User: The target is the lipoyl-binding domain-containing protein from a Gemmatimonadota bacterium.

Target sequence: MAGERIEVTVEDERDRAKPPQGRTGGAVAGGGTVRAPMPGLVLRVEVAEGQRVDAGAGLVVVEAMKMENELRAGRAAVVQKVHVAVGQAVEKGAPLVTLASPEP

Starting minibinder: PSEEEFLDFIAEVNREIARKIDREGLRLDEDRVLEIAERLARERNLDVSVRAERRDGDIYLYVRSDDYYQVMRIRPPAG

Modelled complex:
């Protein structure tokens, strides 16, 4: 019946298993980390840590494929951290700016 | 759309526009850029707002969802 041996499969479960919701606490409007959509070069950083921004405010400009990609705040927020500097190369998914909810 | 879906969409739009510039050697206009973005959004069944306009000789493509907002500035070849 159990002629088959149970094998321990060592797979990297990161792709499947690790949606750990490390960012729980309710996605705060305007909160979260803005990330690079593709590899590119940071041309401009338009904000500083602690700065308040309105919806639509520009955050970082990344050059990729002969185009400038300006990532903007989707909602009003406070800039919590800037992860990049002008001239820095980034990969897809690299954090650029972390935003926090504006204070009530 | 989710963050991953939005970022993947943006990457695809960038690739398609870059390919059109390189392959055809044609100058893009705002209508062509808009068509590309709308097609890709439709193919992916994404709920995003896209608009394109020309400003000061450059094409601007605005892509927006409830939580994400990105603007692409496309500089046509110097003419």
């Amino acid at each position: 019946m159990a002629g088959e041996r149970i094998e321990v499969t060592v797979e990297d479960e990161r792709d499947r298993a690790k949606p750990p919701q490390g960012r729980t606490g309710g996605a705060v409007a305007g909160g979260g980390t803005v990330r690079a959509p593709m590899p590119g070069l940071v041309l401009r950083v338009e904000v500083a840590e602690g700065q308040r921004v309105d919806a639509g405010a520009g955050l970082v400009v990344v050059e990729a494929m002969k185009m400038e990609n300006e990532l903007r705040a989707g909602r009003a927020a406070v800039v919590q951290k800037v992860h990049v500097a002008v001239g820095q190369a980034v990969e897809k998914g690299a954090p650029l700016v972390t935003l926090a909810s504006p204070e009530p | 759309p989710s963050e991953e879906e939005f970022l993947d969409f943006i990457a695809e739009v960038n690739r398609e526009i870059a390919r059109k510039i390189d392959r055809e050697g044609l100058r893009l206009d705002e209508d062509r850029v808009l068509e590309i973005a709308e097609r890709l959004a439709r193919e992916r069944n994404l709920d995003v707002s896209v608009r394109a306009e020309r400003r000061d000789g450059d094409i601007y493509l605005y892509v927006r969802s409830d939580d994400y907002y990105q603007v692409m500035r496309i500089r046509p070849p110097a003419g």

All structures and binding outcomes here are computed predictions, with no assay behind them.

Binder E3, in helix 1, only grazes target T33 and R35. Is the E3->Q variant predicted to improve on the starting design?

Model: Yes, it is a predicted improvement. Q3 hydrogen bonds to the backbone of target T33 and R35, and binder L7 gains contact with R35. An amide can donate hydrogen bonds where a carboxylate cannot, which probably suits this stretch of backbone. This variant becomes the parent sequence.

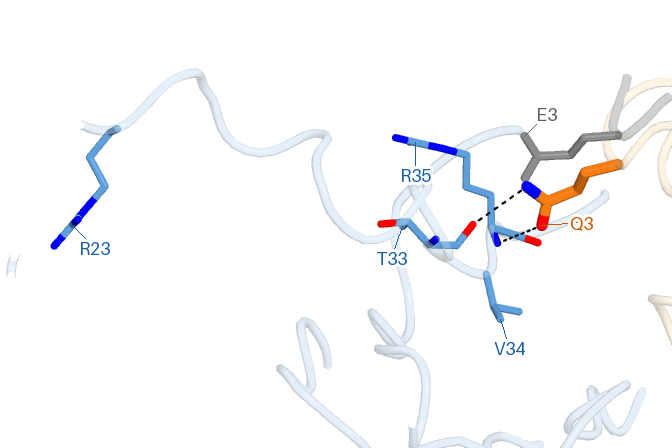
E3->Q near target R23, T33, V34 and R35, with the old side chain gray, the new one orange and target residues blue. Each close-up shows one of several predicted models, with close polar atoms joined by dashes; some don't hold up in repeat predictions, and the text doesn't count them.

User: Binder E38, in helix 2, has no lasting contact with the target. Does E38->R cost us any binding?

Model: No cost; predicted binding holds. R38 doesn't engage the target either. Elsewhere, binder L7 meets target A36 and binder D22 forms a salt bridge with target K66, without evident benefit. The parent sequence stays.

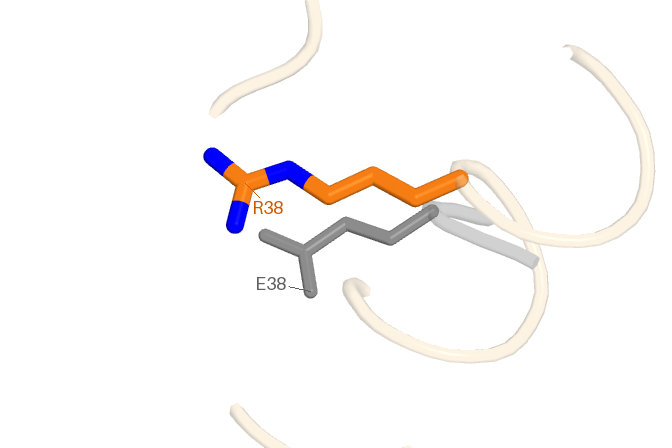
E38->R, with no target residue near enough to draw.

User: In strand 3, binder R73 lies against target E68, sharing a backbone hydrogen bond and a salt bridge with it. Does R73->K undermine what the parent sequence does well?

Model: No, it keeps pace in the predictions, though it isn't adopted. K73 loses the salt bridge but retains the packing and backbone bond, suggesting that the charge pair is dispensable.

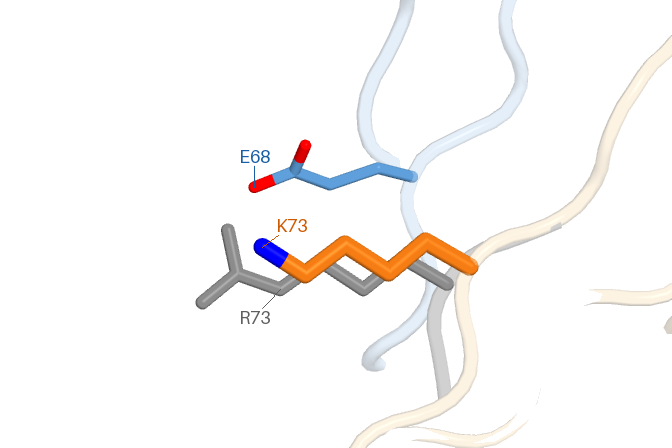
R73->K beside target E68.

User: Binder L7, in helix 1, rests against target R35 and P37. Tell me whether L7->W binds better or worse than the parent sequence.

Model: Worse, by prediction, so L7 stays. W7 still touches target R35 but trades P37 for G93, and binder Q3 loses its hydrogen bonds to the target backbone. The bulky ring probably displaces this end of the helix.

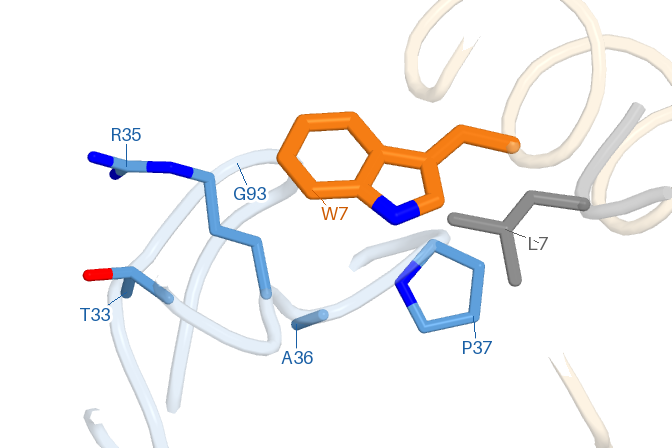
L7->W among target T33, R35, A36, P37 and G93.

User: Binder N14, in helix 1, touches target M38 and M67 and hydrogen bonds to N69. Does the N14->M variant still hold onto the target as well?

Model: Yes, just as well, as modelled. M14 gives up the hydrogen bond and nestles among target M38, A64, M67 and N69, so added packing may offset the loss. The parent sequence keeps N14.

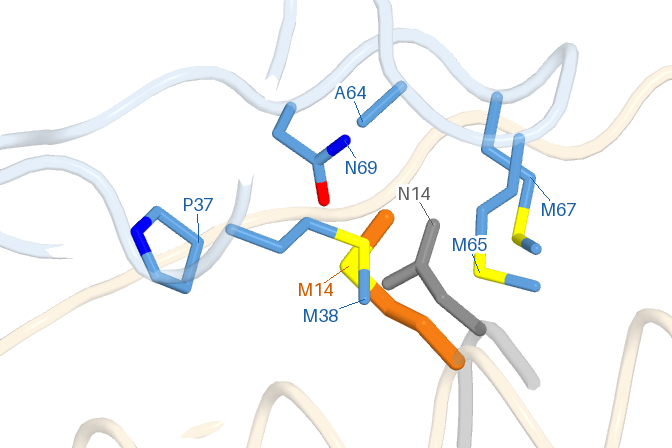
N14->M among target P37, M38, A64, M65, M67 and N69.

User: Back to binder R73 and its pairing with target E68. Up, down, or flat: predicted binding after R73->H?

Model: Flat, so R73 remains. H73 retains only the backbone hydrogen bond to target E68. Together with the lysine variant, this suggests that the position contributes mainly through its backbone.

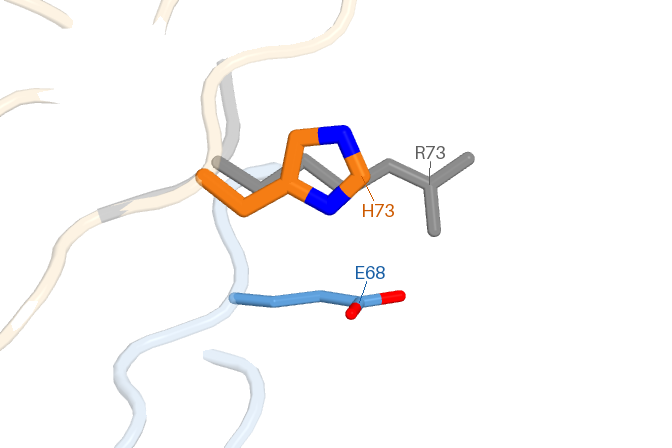
R73->H beside target E68.

User: Binder Y69, in strand 3, leans on target G56 and R72 and pairs with the R72 backbone. Is Y69->F an improvement over the parent sequence?

Model: No, it's predicted to be on par, and Y69 stays. F69 makes the same contacts, so the hydroxyl appears to add little to what the ring and backbone provide.

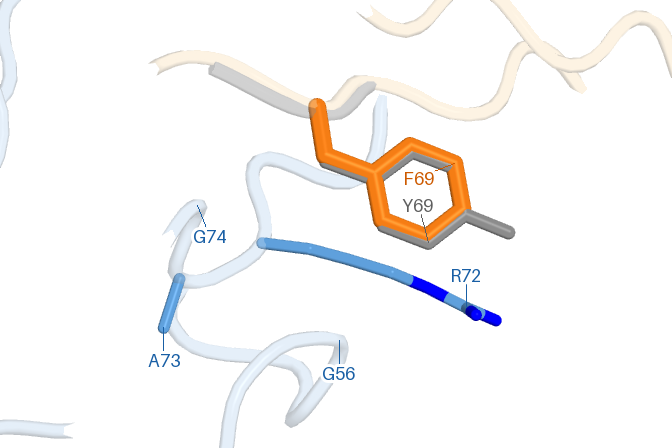
Y69->F near target G56, R72, A73 and G74.

User: Binder D67, in a loop, forms a salt bridge with target R75. Does D67->E cost us anything?

Model: No, computed binding holds. E67 keeps the salt bridge, and the loop seems to accommodate either length of acidic side chain. The parent sequence is unchanged.

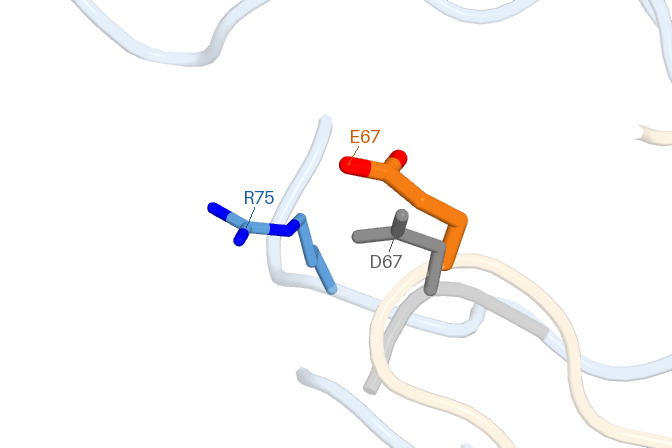
D67->E beside target R75.

User: Binder Q70, in strand 3, hydrogen bonds to target N69 and touches L71. Does Q70->H undermine the parent sequence's binding?

Model: No, it is predicted to build on it. H70 preserves both interactions and also lies against target N69, while binder A11 gains contact with target M38. The compact ring probably fits more snugly while still offering a polar partner. The mutation joins E3->Q in the parent sequence.

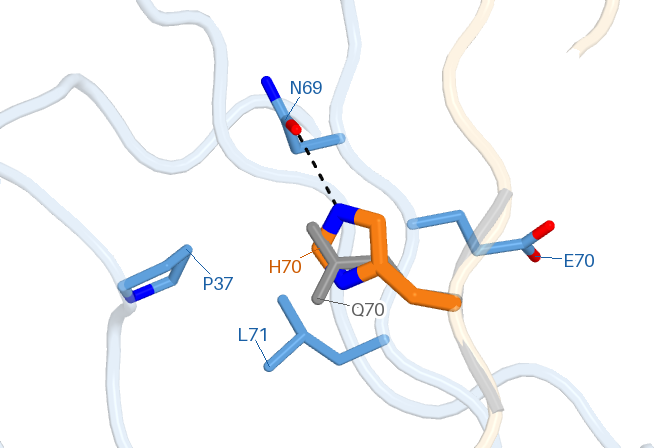
Q70->H near target P37, N69, E70 and L71.

User: Binder L7 still sits against target R35 and P37. Does L7->M leave binding better or worse than the new parent sequence?

Model: Neither; predicted binding looks about equal, and L7 is retained. M7 loses target R35 but keeps P37. Given the tryptophan result, a moderately sized hydrophobic side chain that reaches P37 seems to be what suits this spot.

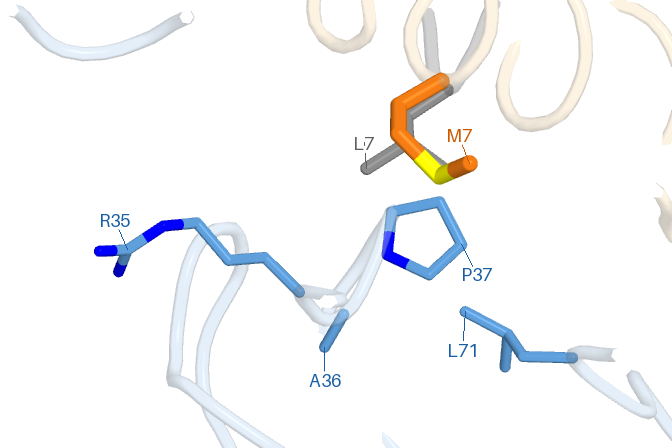
L7->M near target R35, A36, P37 and L71.

User: Binder H70 contacts target N69 and L71, with a hydrogen bond to N69. Does the H70->Y variant hold on as well as before?

Model: No, it is predicted to hold on less well, so H70 stays. Y70 keeps target L71, reaches P37 and hydrogen bonds to the R35 backbone, while binder D67 picks up target V28. These gains apparently fail to make up for leaving target N69, which both glutamine and histidine engage.

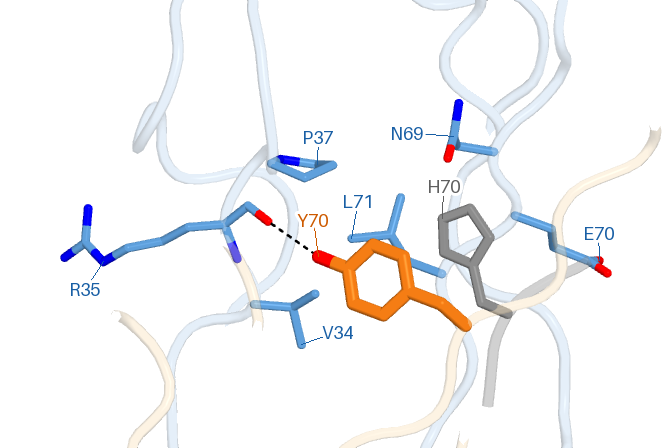
H70->Y among target V34, R35, P37, N69, E70 and L71.

User: Binder N14 lies against target M38 and M67 and hydrogen bonds to N69. Up, down, or flat: binding after N14->D?

Model: Down, in the predictions, and the mutation is dropped. D14 keeps the same contacts, though binder R75 loses a salt bridge with target E68. A likely cost is burying a charge among methionines, where neutral asparagine and methionine both do well.

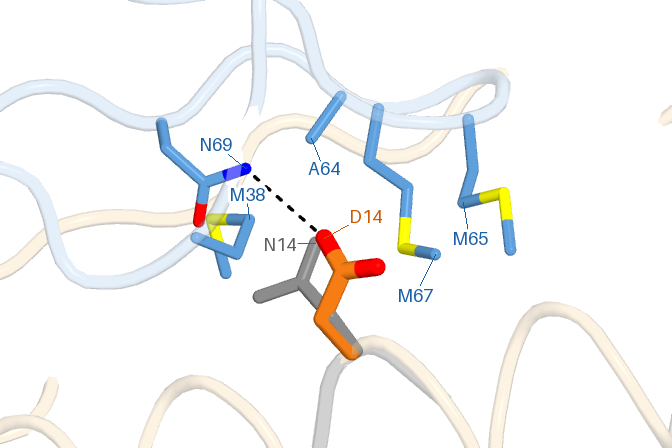
N14->D among target M38, A64, M65, M67 and N69.

User: Binder E4, in helix 1, makes no persistent target contact. Is the E4->Y variant an improvement?

Model: No, its predicted binding is on par. Y4 finds no stable partner either, and binder A11 slips away from target M38 at no apparent cost. The parent sequence keeps E4.

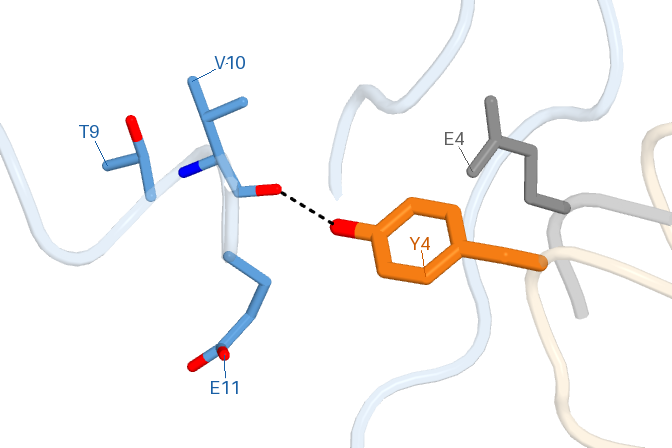
E4->Y with target T9, V10 and E11.

User: Binder I17, in helix 1, touches target M67. Does I17->V cost any binding?

Model: No cost is predicted. V17 still reaches target M67, so the smaller branched side chain seems sufficient. With nothing gained, I17 stays.

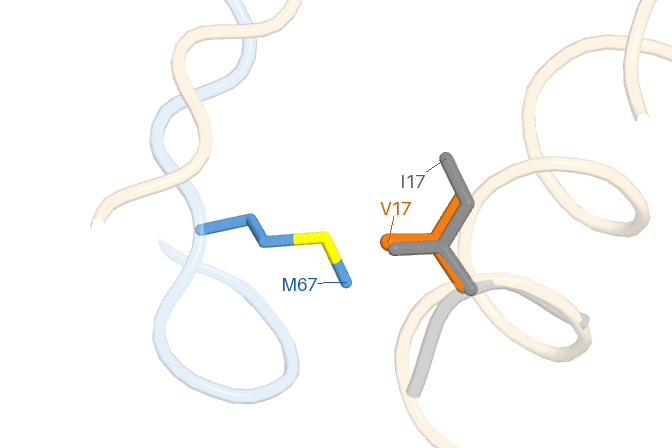
I17->V beside target M67.

User: Binder Q3 hydrogen bonds to the backbone of target T33 and R35. Does the reversal Q3->E undermine what the parent sequence does well?

Model: Yes, it undermines predicted binding, so Q3 is kept. E3 loses those bonds and merely brushes target T33, V34 and R35. This supports the idea that the amide matters, with or without binder H70.

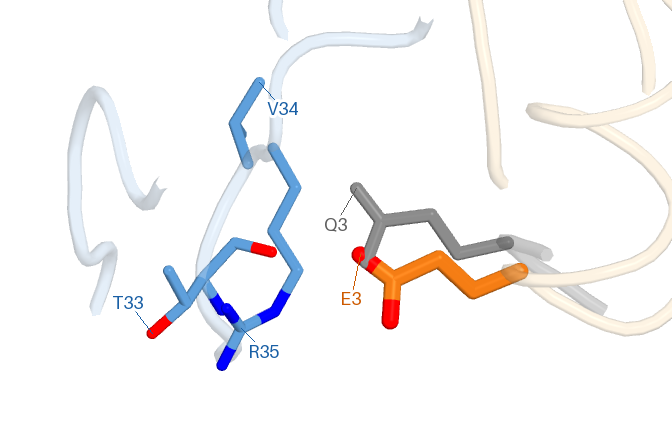
Q3->E near target T33, V34 and R35.

User: Take binder N14 again, next to target M38, M67 and N69. Does the N14->V variant still grip the target as well?

Model: Yes, it is expected to grip just as well, though N14 stays. V14 touches target M38, M65 and M67 without the hydrogen bond to N69, and binder A11 loses contact with M38. All the neutral residues tried here perform alike, which points to charge as aspartate's problem.

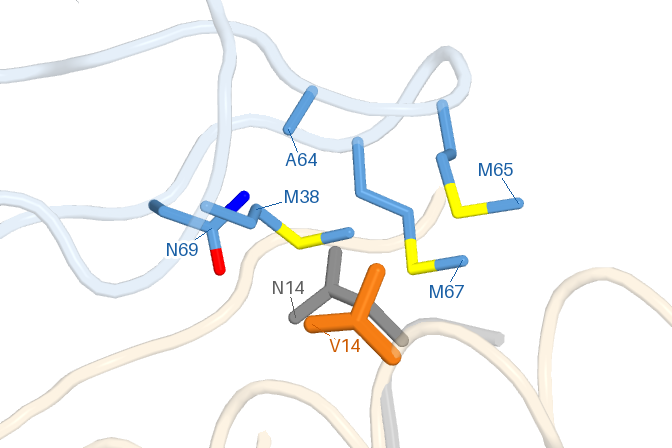
N14->V among target M38, A64, M65, M67 and N69.

User: Binder M72, in strand 3, only skims target M67, E68 and N69. Up, down, or flat after M72->Q?

Model: Predicted binding goes down, so M72 remains. Q72 lightly touches target E68 and N69, and binder A11 loses target M38. The contacts don't explain this result, since that loss is harmless in other variants. Methionine may help support the binder's own fold.

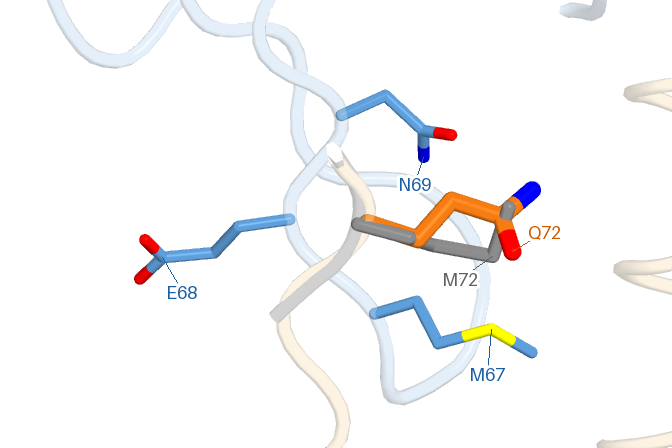
M72->Q near target M67, E68 and N69.

User: Binder R15, in helix 1, rests on target M65. Tell me whether R15->I leaves binding better or worse.

Model: Neither; computed binding looks about equal, and R15 is kept. I15 also contacts target M65, suggesting that arginine contributes through its hydrocarbon stem more than its charge.

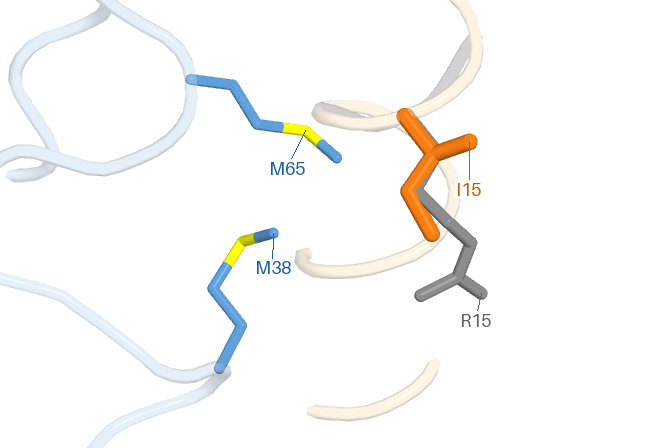
R15->I near target M38 and M65.

User: Which design comes out best, and what does this target want from a binder?

Model: The best is E3->Q/Q70->H, predicted to bind better than the starting design and modelled with a confident interface.

Final sequence: PSQEEFLDFIAEVNREIARKIDREGLRLDEDRVLEIAERLARERNLDVSVRAERRDGDIYLYVRSDDYYHVMRIRPPAG

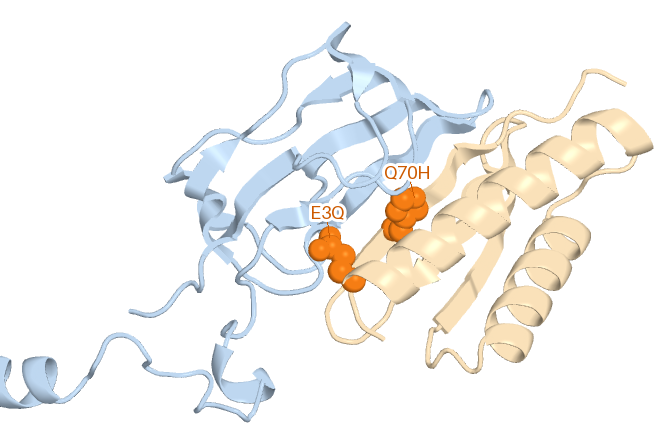
The whole final complex, with the target pale blue, the binder pale orange and the E3->Q/Q70->H side chains as orange spheres.

The predictions favor a binder that pairs its strand 3 with the backbone of target E68, E70 and R72, and lays helix 1 across the hydrophobic patch of target P37, M38, M65 and M67.

On the binder's helix, they favor an amide at position 3 to hydrogen bond with the target backbone, a medium hydrophobic residue at 7, and an uncharged residue at 14. Positions 15 and 17 accept the alternatives tried, which keep nonpolar contact with the target's methionines. Binder I10, A11 and A18 also cover the patch, and D8 pairs with target K92, but these positions are untested.

On the binder's strand, histidine does best at 70, engaging target N69 and L71. Tyrosine or phenylalanine serves at 69, methionine is preferred to glutamine at 72, and 73 seems to need mainly its backbone. Either acidic residue at loop position 67 can meet target R75.

The changes to avoid in the binder, going by these predictions, are a negative charge at 3 or 14, a large ring such as tryptophan at 7 or tyrosine at 70, and a polar glutamine at 72.